Engineer: The target is a bacterial polymerase nucleotidyl transferase domain-containing protein, possibly just one domain of it.

Target sequence: MDKAKIETILKELKERLTEIYGEDLIEIVLYGSYARGEASEDSDIDIFVLLKKVKNPFKERQKFAQIVWELSLKNDIVISALPVEYEQFQNKSLPIFCQAREEGVMI

Starting antibody Fv, numbered sequentially along each chain: VH: QVQLVQSGAEVKKTGSSVKVSCKASGYNFNDLYIHWVRQAPGQALEWMGHFRIALGSTKYNDKFKGRVTLTVDRSMSTAYMELSSLRSEDTAMYYCKTDDEYGSYWGQGTMVTVSS VL: DIVMTQSPDSLAVSLGERATINCKSSQSLVDSVDKKNELTWYQQKPGQPPKLLIYWASTRASGVPDRFSGSGSGTDFTLTISSLQAEDVAVYYCQNDYDIPLTFGQGTKVEIK

Co-folded model of the target and the binder:
Amino acid sequence: MDKAKIETILKELKERLTEIYGEDLIEIVLYGSYARGEASEDSDIDIFVLLKKVKNPFKERQKFAQIVWELSLKNDIVISALPVEYEQFQNKSLPIFCQAREEGVMI
Amino acid sequence: QVQLVQSGAEVKKTGSSVKVSCKASGYNFNDLYIHWVRQAPGQALEWMGHFRIALGSTKYNDKFKGRVTLTVDRSMSTAYMELSSLRSEDTAMYYCKTDDEYGSYWGQGTMVTVSS
Amino acid sequence: DIVMTQSPDSLAVSLGERATINCKSSQSLVDSVDKKNELTWYQQKPGQPPKLLIYWASTRASGVPDRFSGSGSGTDFTLTISSLQAEDVAVYYCQNDYDIPLTFGQGTKVEIK
């Protein structure tokens, strides 16, 4: 699947998530193998869902699980979405966040 | 099911430090979100902080500012809570716990007794 | 910090009778996205860690008997034990699951009258 098609799918995801989160949704970041251009057909599409606040990531995932599942099924792909607090993403020197800031695609 | 097994009871002097371990099994350790909660004898439960293992990130209760350090050892599937500059009011049962969407899983507790 | 206040501090109830525990939060616990009340109830017996009873104010956790029910919304919540059993002697805690620091009520000790 080419990068342009992935970005189109993720823009639809962002639109649907904005409907439920409003201003609490800051950004969606594509990271991992798809962001690096190294993905195979078996690769997950790894994204961060950047929110103002994340209290419990398991409960947070449940809020958008149906939307992620529907888009994954519709497009025959696997979207791996992690809710992340925006402040932590910007203010931490963790390797996964550093790589996402360097290599990631902001949707 | 997640199982959390904590290290044994500790007796400490004021001013010293304690490090409590919490070994996890029955689940992918990197997917866990480990909280630390303490309970002084006859008192309410008190949240100390949490470690989100997938991201390597922490949050602390400001009440414990600067005295609590949360770490993990991924190779041992073990979380650690270190409390420094111990005071007599730090005498408590210390729990690790993790939640999923439908459940709450607690370690058995570690009694830490602080005396002069 | 969200302050959680339980009442009463202790409660003596005859076997088979109803026990009612109240919990009040200093601010609303309603999540703006899914509209769920982020209020959790725990049971704690002597020498044991807390056991999850109720989450989202009214949803029983797996394996919790039907005699336990939760109700309420916003800032006012209630745990009800419809027919008290001997094994229900414990301390009960409500917990703010809305925002950190996660905070607990002071506890309500339930005893057999």

Analyst: Every structure and outcome here comes from prediction, not from measurement.

Engineer: After heavy-chain Y33→D, is the antibody predicted to bind more or less avidly?

Analyst: More avidly, it seems. The tyrosine in CDR-H1 lies against target P57 and F58, both in a helix. The aspartate only grazes them, while heavy-chain H50 gains contact with P57. Removing the ring may let neighbouring residues settle, and an acid may suit this lysine-rich face, though no new salt bridge appears. D33 joins the running best.

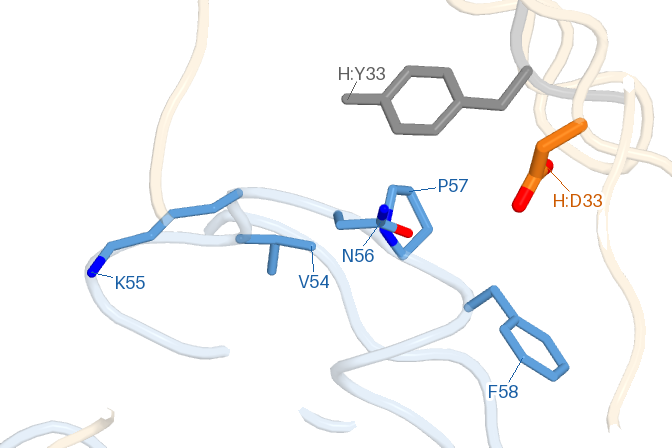
Heavy-chain Y33→D beside target P57 and F58, with the old side chain gray, the new one orange and target residues blue. The close-ups each come from a single predicted structure, whose polar contacts are dashed; the discussion ignores those that don't recur across predictions.

Engineer: True or false: heavy-chain R52→F would boost predicted affinity.

Analyst: False; it goes down. This CDR-H2 arginine rests against target P57 and hydrogen-bonds to the backbone of target P83. Phenylalanine keeps the proline contact but cannot make that bond. Heavy-chain L55 also trades target I96 and F97 for L82, and light-chain D34 loses target K63. The missing polar anchor is a plausible cause, and R52 stays.

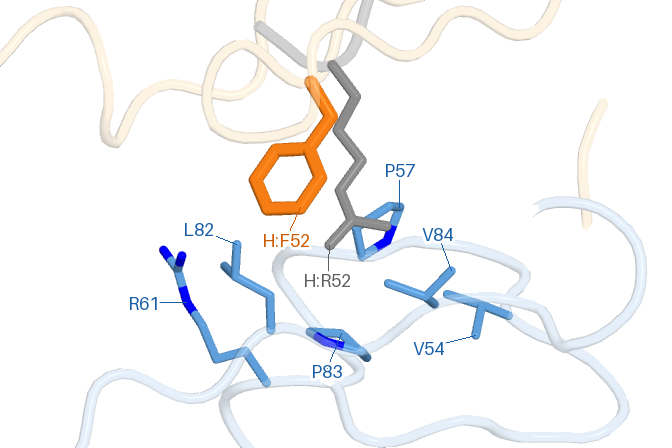
Heavy-chain R52→F, with target V54, P57, R61 and L82 to V84.

Engineer: Any predicted binding penalty from heavy-chain G56→E?

Analyst: Yes, a penalty. Glycine and glutamate alike only brush target L94, a loop residue, so the contacts don't explain it. CDR-H2 may need glycine's backbone freedom here, or a charge may sit poorly near a leucine. The running best keeps G56.

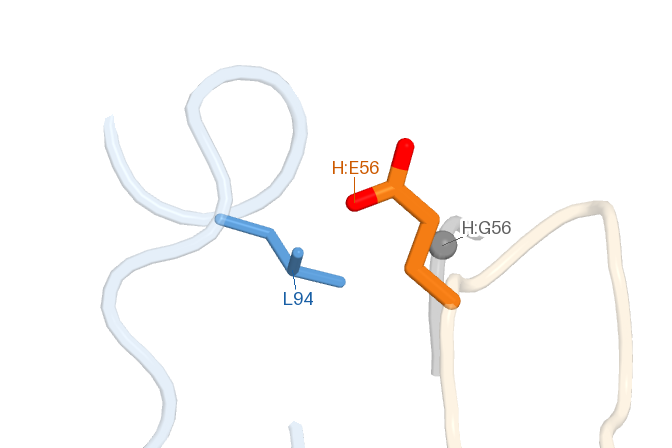
Heavy-chain G56→E near target L94.

Engineer: Does light-chain V33→A raise, lower or preserve computed binding?

Analyst: It lowers it. This CDR-L1 valine nestles against target I20, Y21 and K63, all in helices. Alanine reaches only Y21, which suggests that the valine's branches are needed to fill the space. V33 stays.

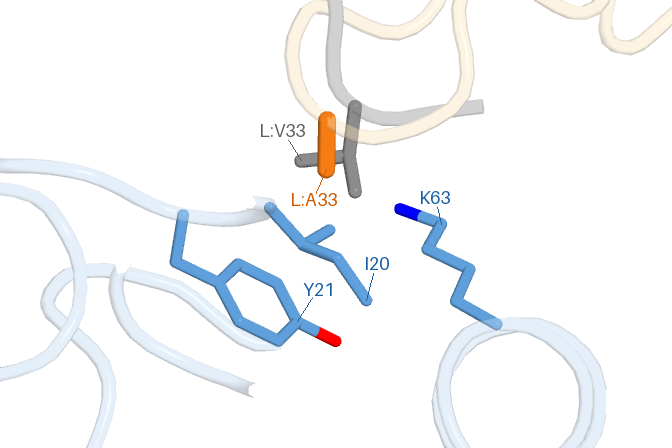
Light-chain V33→A, with target I20, Y21 and K63.

Engineer: Does heavy-chain E101→T hurt binding in the prediction?

Analyst: No, predicted binding is essentially unchanged. At this CDR-H3 position, both glutamate and threonine make only glancing contact with target F58 and Q62, so the charge seems to add little in this design. The running best retains E101.

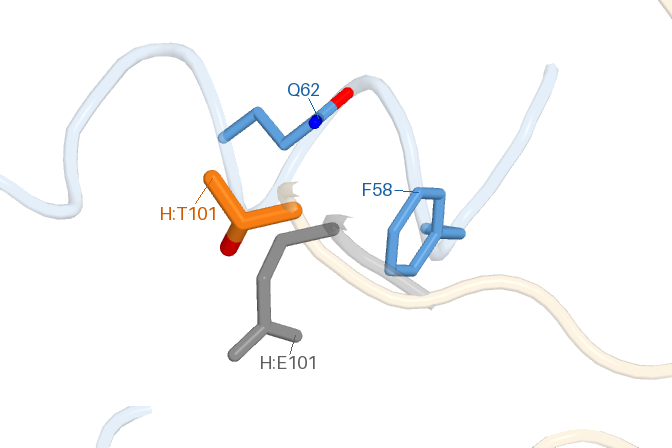
Heavy-chain E101→T near target F58 and Q62.

Engineer: What's the likely effect of heavy-chain R52→H?

Analyst: Likely a large loss in binding. Arginine provides the P57 contact and the bond to the P83 backbone on the target, whereas histidine yields no reliable placement of the antibody, so its contacts can't be read. Histidine can donate a hydrogen bond, but it may be too short to stand in. The substitution is dropped.

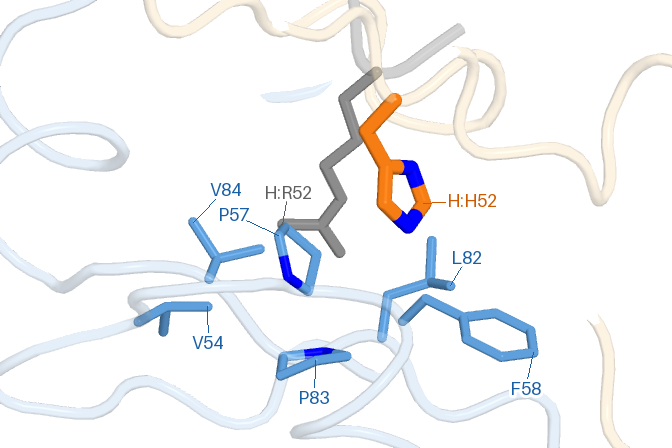
Heavy-chain R52→H, with target V54, P57, F58 and L82 to V84.

Engineer: With light-chain L102→E, is modelled binding more or less avid?

Analyst: More avid, apparently. The leucine in CDR-L3 has no consistent partner, and the glutamate just reaches target N56. Light-chain I100 gains contact with target K55, while heavy-chain L55 loses target V84. An acid near the target loop carrying K53 and K55 may be electrostatically favourable, although no direct salt bridge shows in this round. The running best now has heavy-chain D33 and light-chain E102.

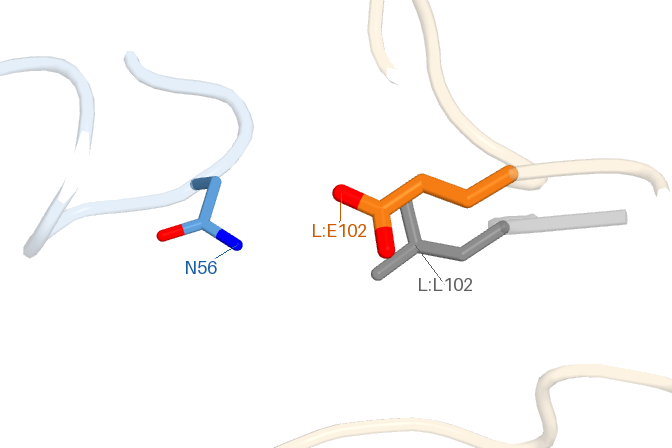
Light-chain L102→E near target N56.

Engineer: True or false: on this new background, heavy-chain R52→F would boost predicted affinity.

Analyst: False; it falls again. The ring touches target P57, F58, R61 and L82, but the bond to the P83 backbone is gone and the antibody shifts. Some contacts appear, including a backbone hydrogen bond between light-chain D97 and target K59. However, heavy-chain K59 loses its salt bridge to target E85, heavy-chain L55 leaves target F97, and light-chain I100 leaves target K55. Broader packing apparently doesn't replace the arginine, which stays.

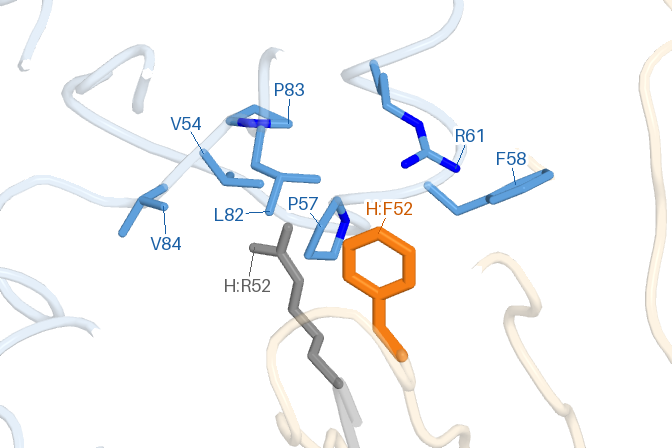
Heavy-chain R52→F, with target V54, P57, F58, R61 and L82 to V84.

Engineer: Is a binding penalty expected from heavy-chain L32→Q?

Analyst: Yes, a large one. Neither residue has a lasting contact with the target, so the interface offers no explanation. The leucine may support CDR-H1 from within, a job that polar glutamine would do poorly. L32 is kept.

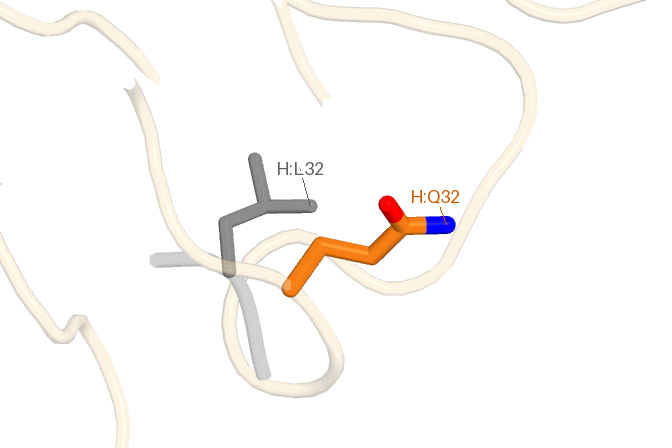
Heavy-chain L32→Q, with no target residue close enough to draw.

Engineer: Does light-chain V30→L raise, lower or preserve predicted binding?

Analyst: It lowers it sharply. This CDR-L1 position makes no stable target contact with either side chain, but contact with target K55 passes from light-chain I100 to Y98. The larger, differently branched leucine may nudge the light-chain loops out of place, though that is only an inference. V30 remains.

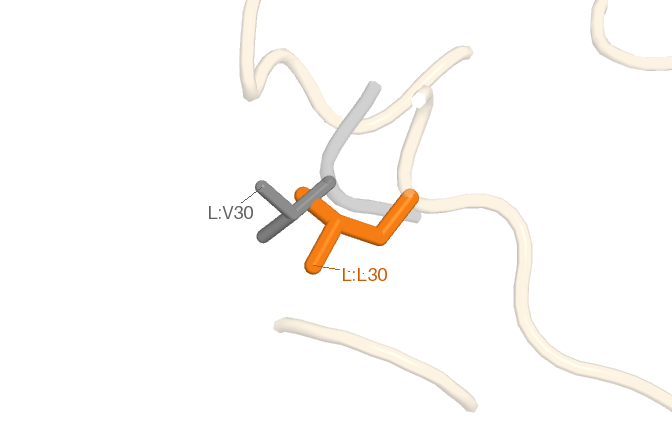
Light-chain V30→L, with no target residue near enough to show.

Engineer: Does heavy-chain G56→E hurt modelled binding in the current running best?

Analyst: Yes, and this time badly. The glycine's faint contact with target L94 disappears, the glutamate finds no partner, and light-chain I100 loses target K55. These small changes hardly account for such a drop, but both rounds fit a loop that prefers glycine, so it stays.

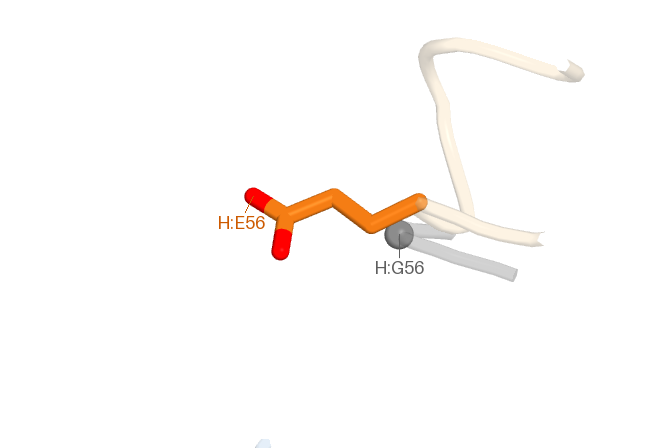
Heavy-chain G56→E, with no target residue within drawing range.

Engineer: What's the likely effect of light-chain V33→T?

Analyst: Likely a large loss in binding. Threonine keeps the valine's contacts with target I20 and Y21 but not K63, and light-chain I100 comes away from target K55. The shapes are nearly identical, so the probable cost is a hydroxyl in place of a methyl on a nonpolar patch. The running best keeps valine.

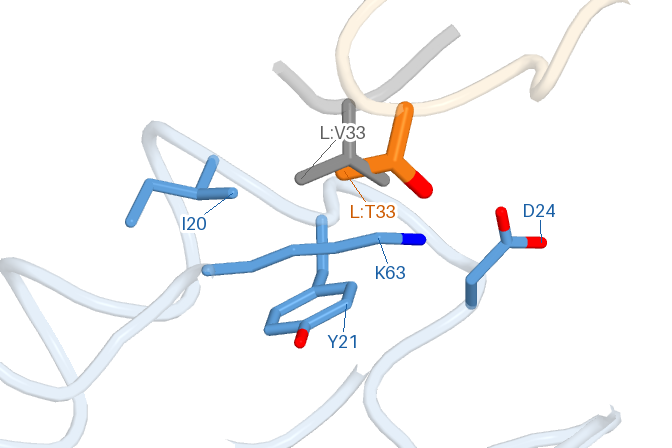
Light-chain V33→T, with target I20, Y21, D24 and K63.

Engineer: After heavy-chain R52→M, is binding expected to be more or less avid?

Analyst: Much less avid, it seems. Methionine still lies against target P57 but cannot bond to the P83 backbone. Heavy-chain D33 gains a salt bridge to target R61 and a hydrogen bond to the F58 backbone, and heavy-chain L55 reaches target L82, while light-chain I100 loses target K55. Together with phenylalanine and histidine, this suggests the position needs both length and a hydrogen-bonding tip. R52 is retained.

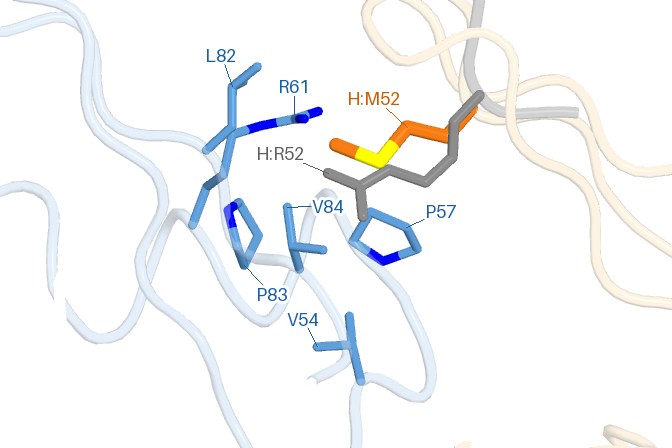
Heavy-chain R52→M, with target V54, P57, R61 and L82 to V84.

Engineer: True or false: light-chain D34→N would boost computed affinity.

Analyst: False; it goes down. The CDR-L1 aspartate sits against target K63, and asparagine only skims it. Since the two are similar in size, lost attraction to the lysine is the likely reason, even without a defined salt bridge. D34 stays.

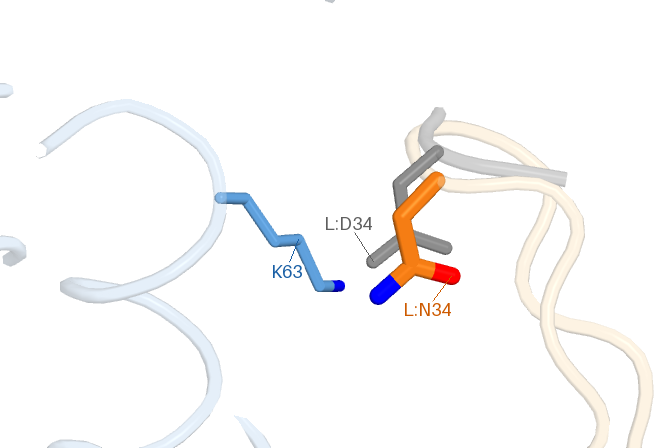
Light-chain D34→N beside target K63.

Engineer: Any predicted penalty from light-chain V33→M?

Analyst: Yes, a heavy penalty. Valine fits against target I20, Y21 and K63, but with methionine the complex has no trustworthy arrangement to inspect. The longer side chain may overfill the site. With alanine seemingly too small and threonine too polar, the fit looks exacting, and V33 is kept.

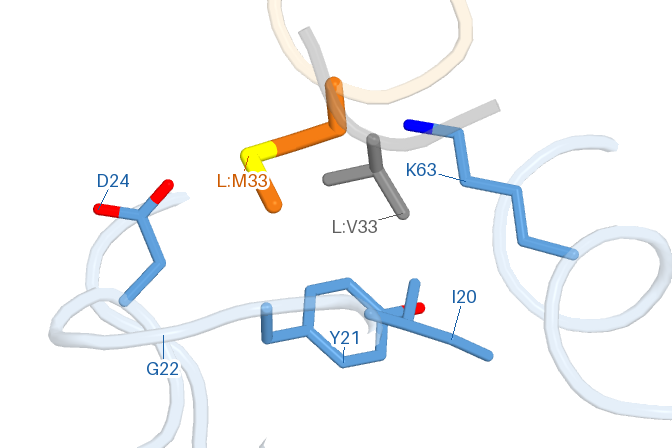
Light-chain V33→M, with target I20, Y21, G22, D24 and K63.

Engineer: Does heavy-chain L55→F raise, lower or preserve predicted binding?

Analyst: It raises it. The CDR-H2 leucine contacts target F48 and F97, whereas phenylalanine spreads across V84, I96 and F97. The broader ring probably covers this hydrophobic patch better. Heavy-chain R52 also exchanges its bond to the target's P83 backbone for bonds to the V54 and K55 backbone, and heavy-chain Y102 gains a hydrogen bond to target Q62. These rearrangements may share in the gain. F55 enters the running best.

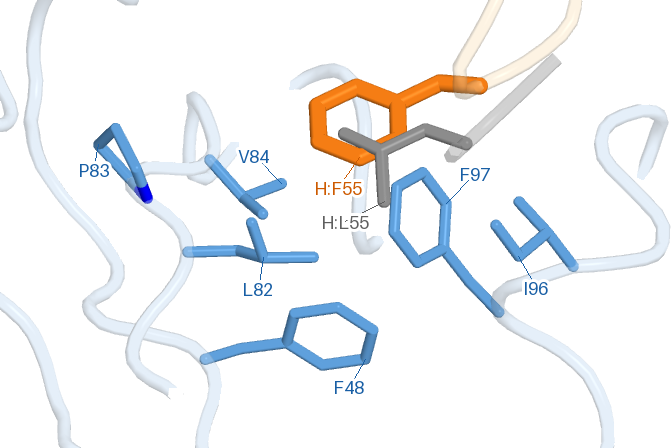
Heavy-chain L55→F, with target F48, L82 to V84, I96 and F97.

Engineer: Which design comes out best overall?

Analyst: The one combining heavy-chain Y33→D/L55→F with light-chain L102→E. It is predicted to bind far better than the start, with a confidently modelled interface.

Its sequence is: VH: QVQLVQSGAEVKKTGSSVKVSCKASGYNFNDLDIHWVRQAPGQALEWMGHFRIAFGSTKYNDKFKGRVTLTVDRSMSTAYMELSSLRSEDTAMYYCKTDDEYGSYWGQGTMVTVSS VL: DIVMTQSPDSLAVSLGERATINCKSSQSLVDSVDKKNELTWYQQKPGQPPKLLIYWASTRASGVPDRFSGSGSGTDFTLTISSLQAEDVAVYYCQNDYDIPETFGQGTKVEIK

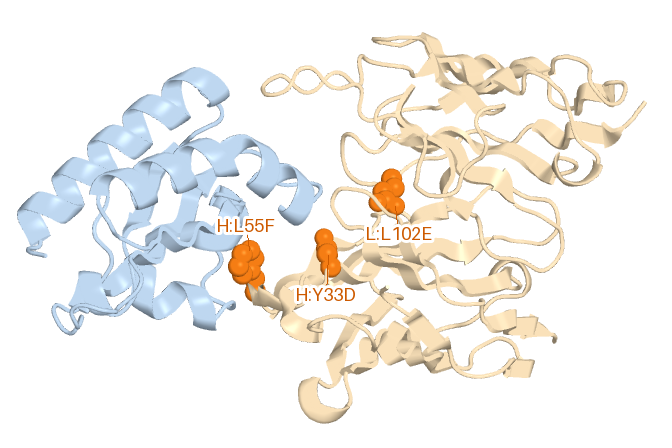
The final complex, with the target pale blue, the antibody pale orange and the side chains that differ from the start as orange spheres.

Engineer: So what does this target want from a binder?

Analyst: The predictions favour acids facing its lysines. In the final model, light-chain D31 pairs with target K63, with light-chain D34 alongside. Light-chain E38 and D97 pair with target K59, and light-chain D97 and E102 with target K55. In the other direction, heavy-chain K59 pairs with target E85.

They also favour nonpolar side chains sized to each patch: an aromatic ring at heavy-chain 55 for target V84, I96 and F97, and a compact valine at light-chain 33 for target I20 and Y21. Heavy-chain 52 does best with arginine, which lies along target P57 and bonds to the target backbone, while its neighbour heavy-chain 33 does better with aspartate than tyrosine. Heavy-chain Y27 and CDR-H3 cover target F58, with heavy-chain Y102 bonding to target Q62, although only position 101 among these is varied.

The predictions argue against replacing that arginine, resizing light-chain V33 or making it polar, neutralising light-chain D34, and putting glutamate at heavy-chain G56. They also favour keeping heavy-chain L32 and light-chain V30, which make no lasting target contact yet may hold the binding loops in shape.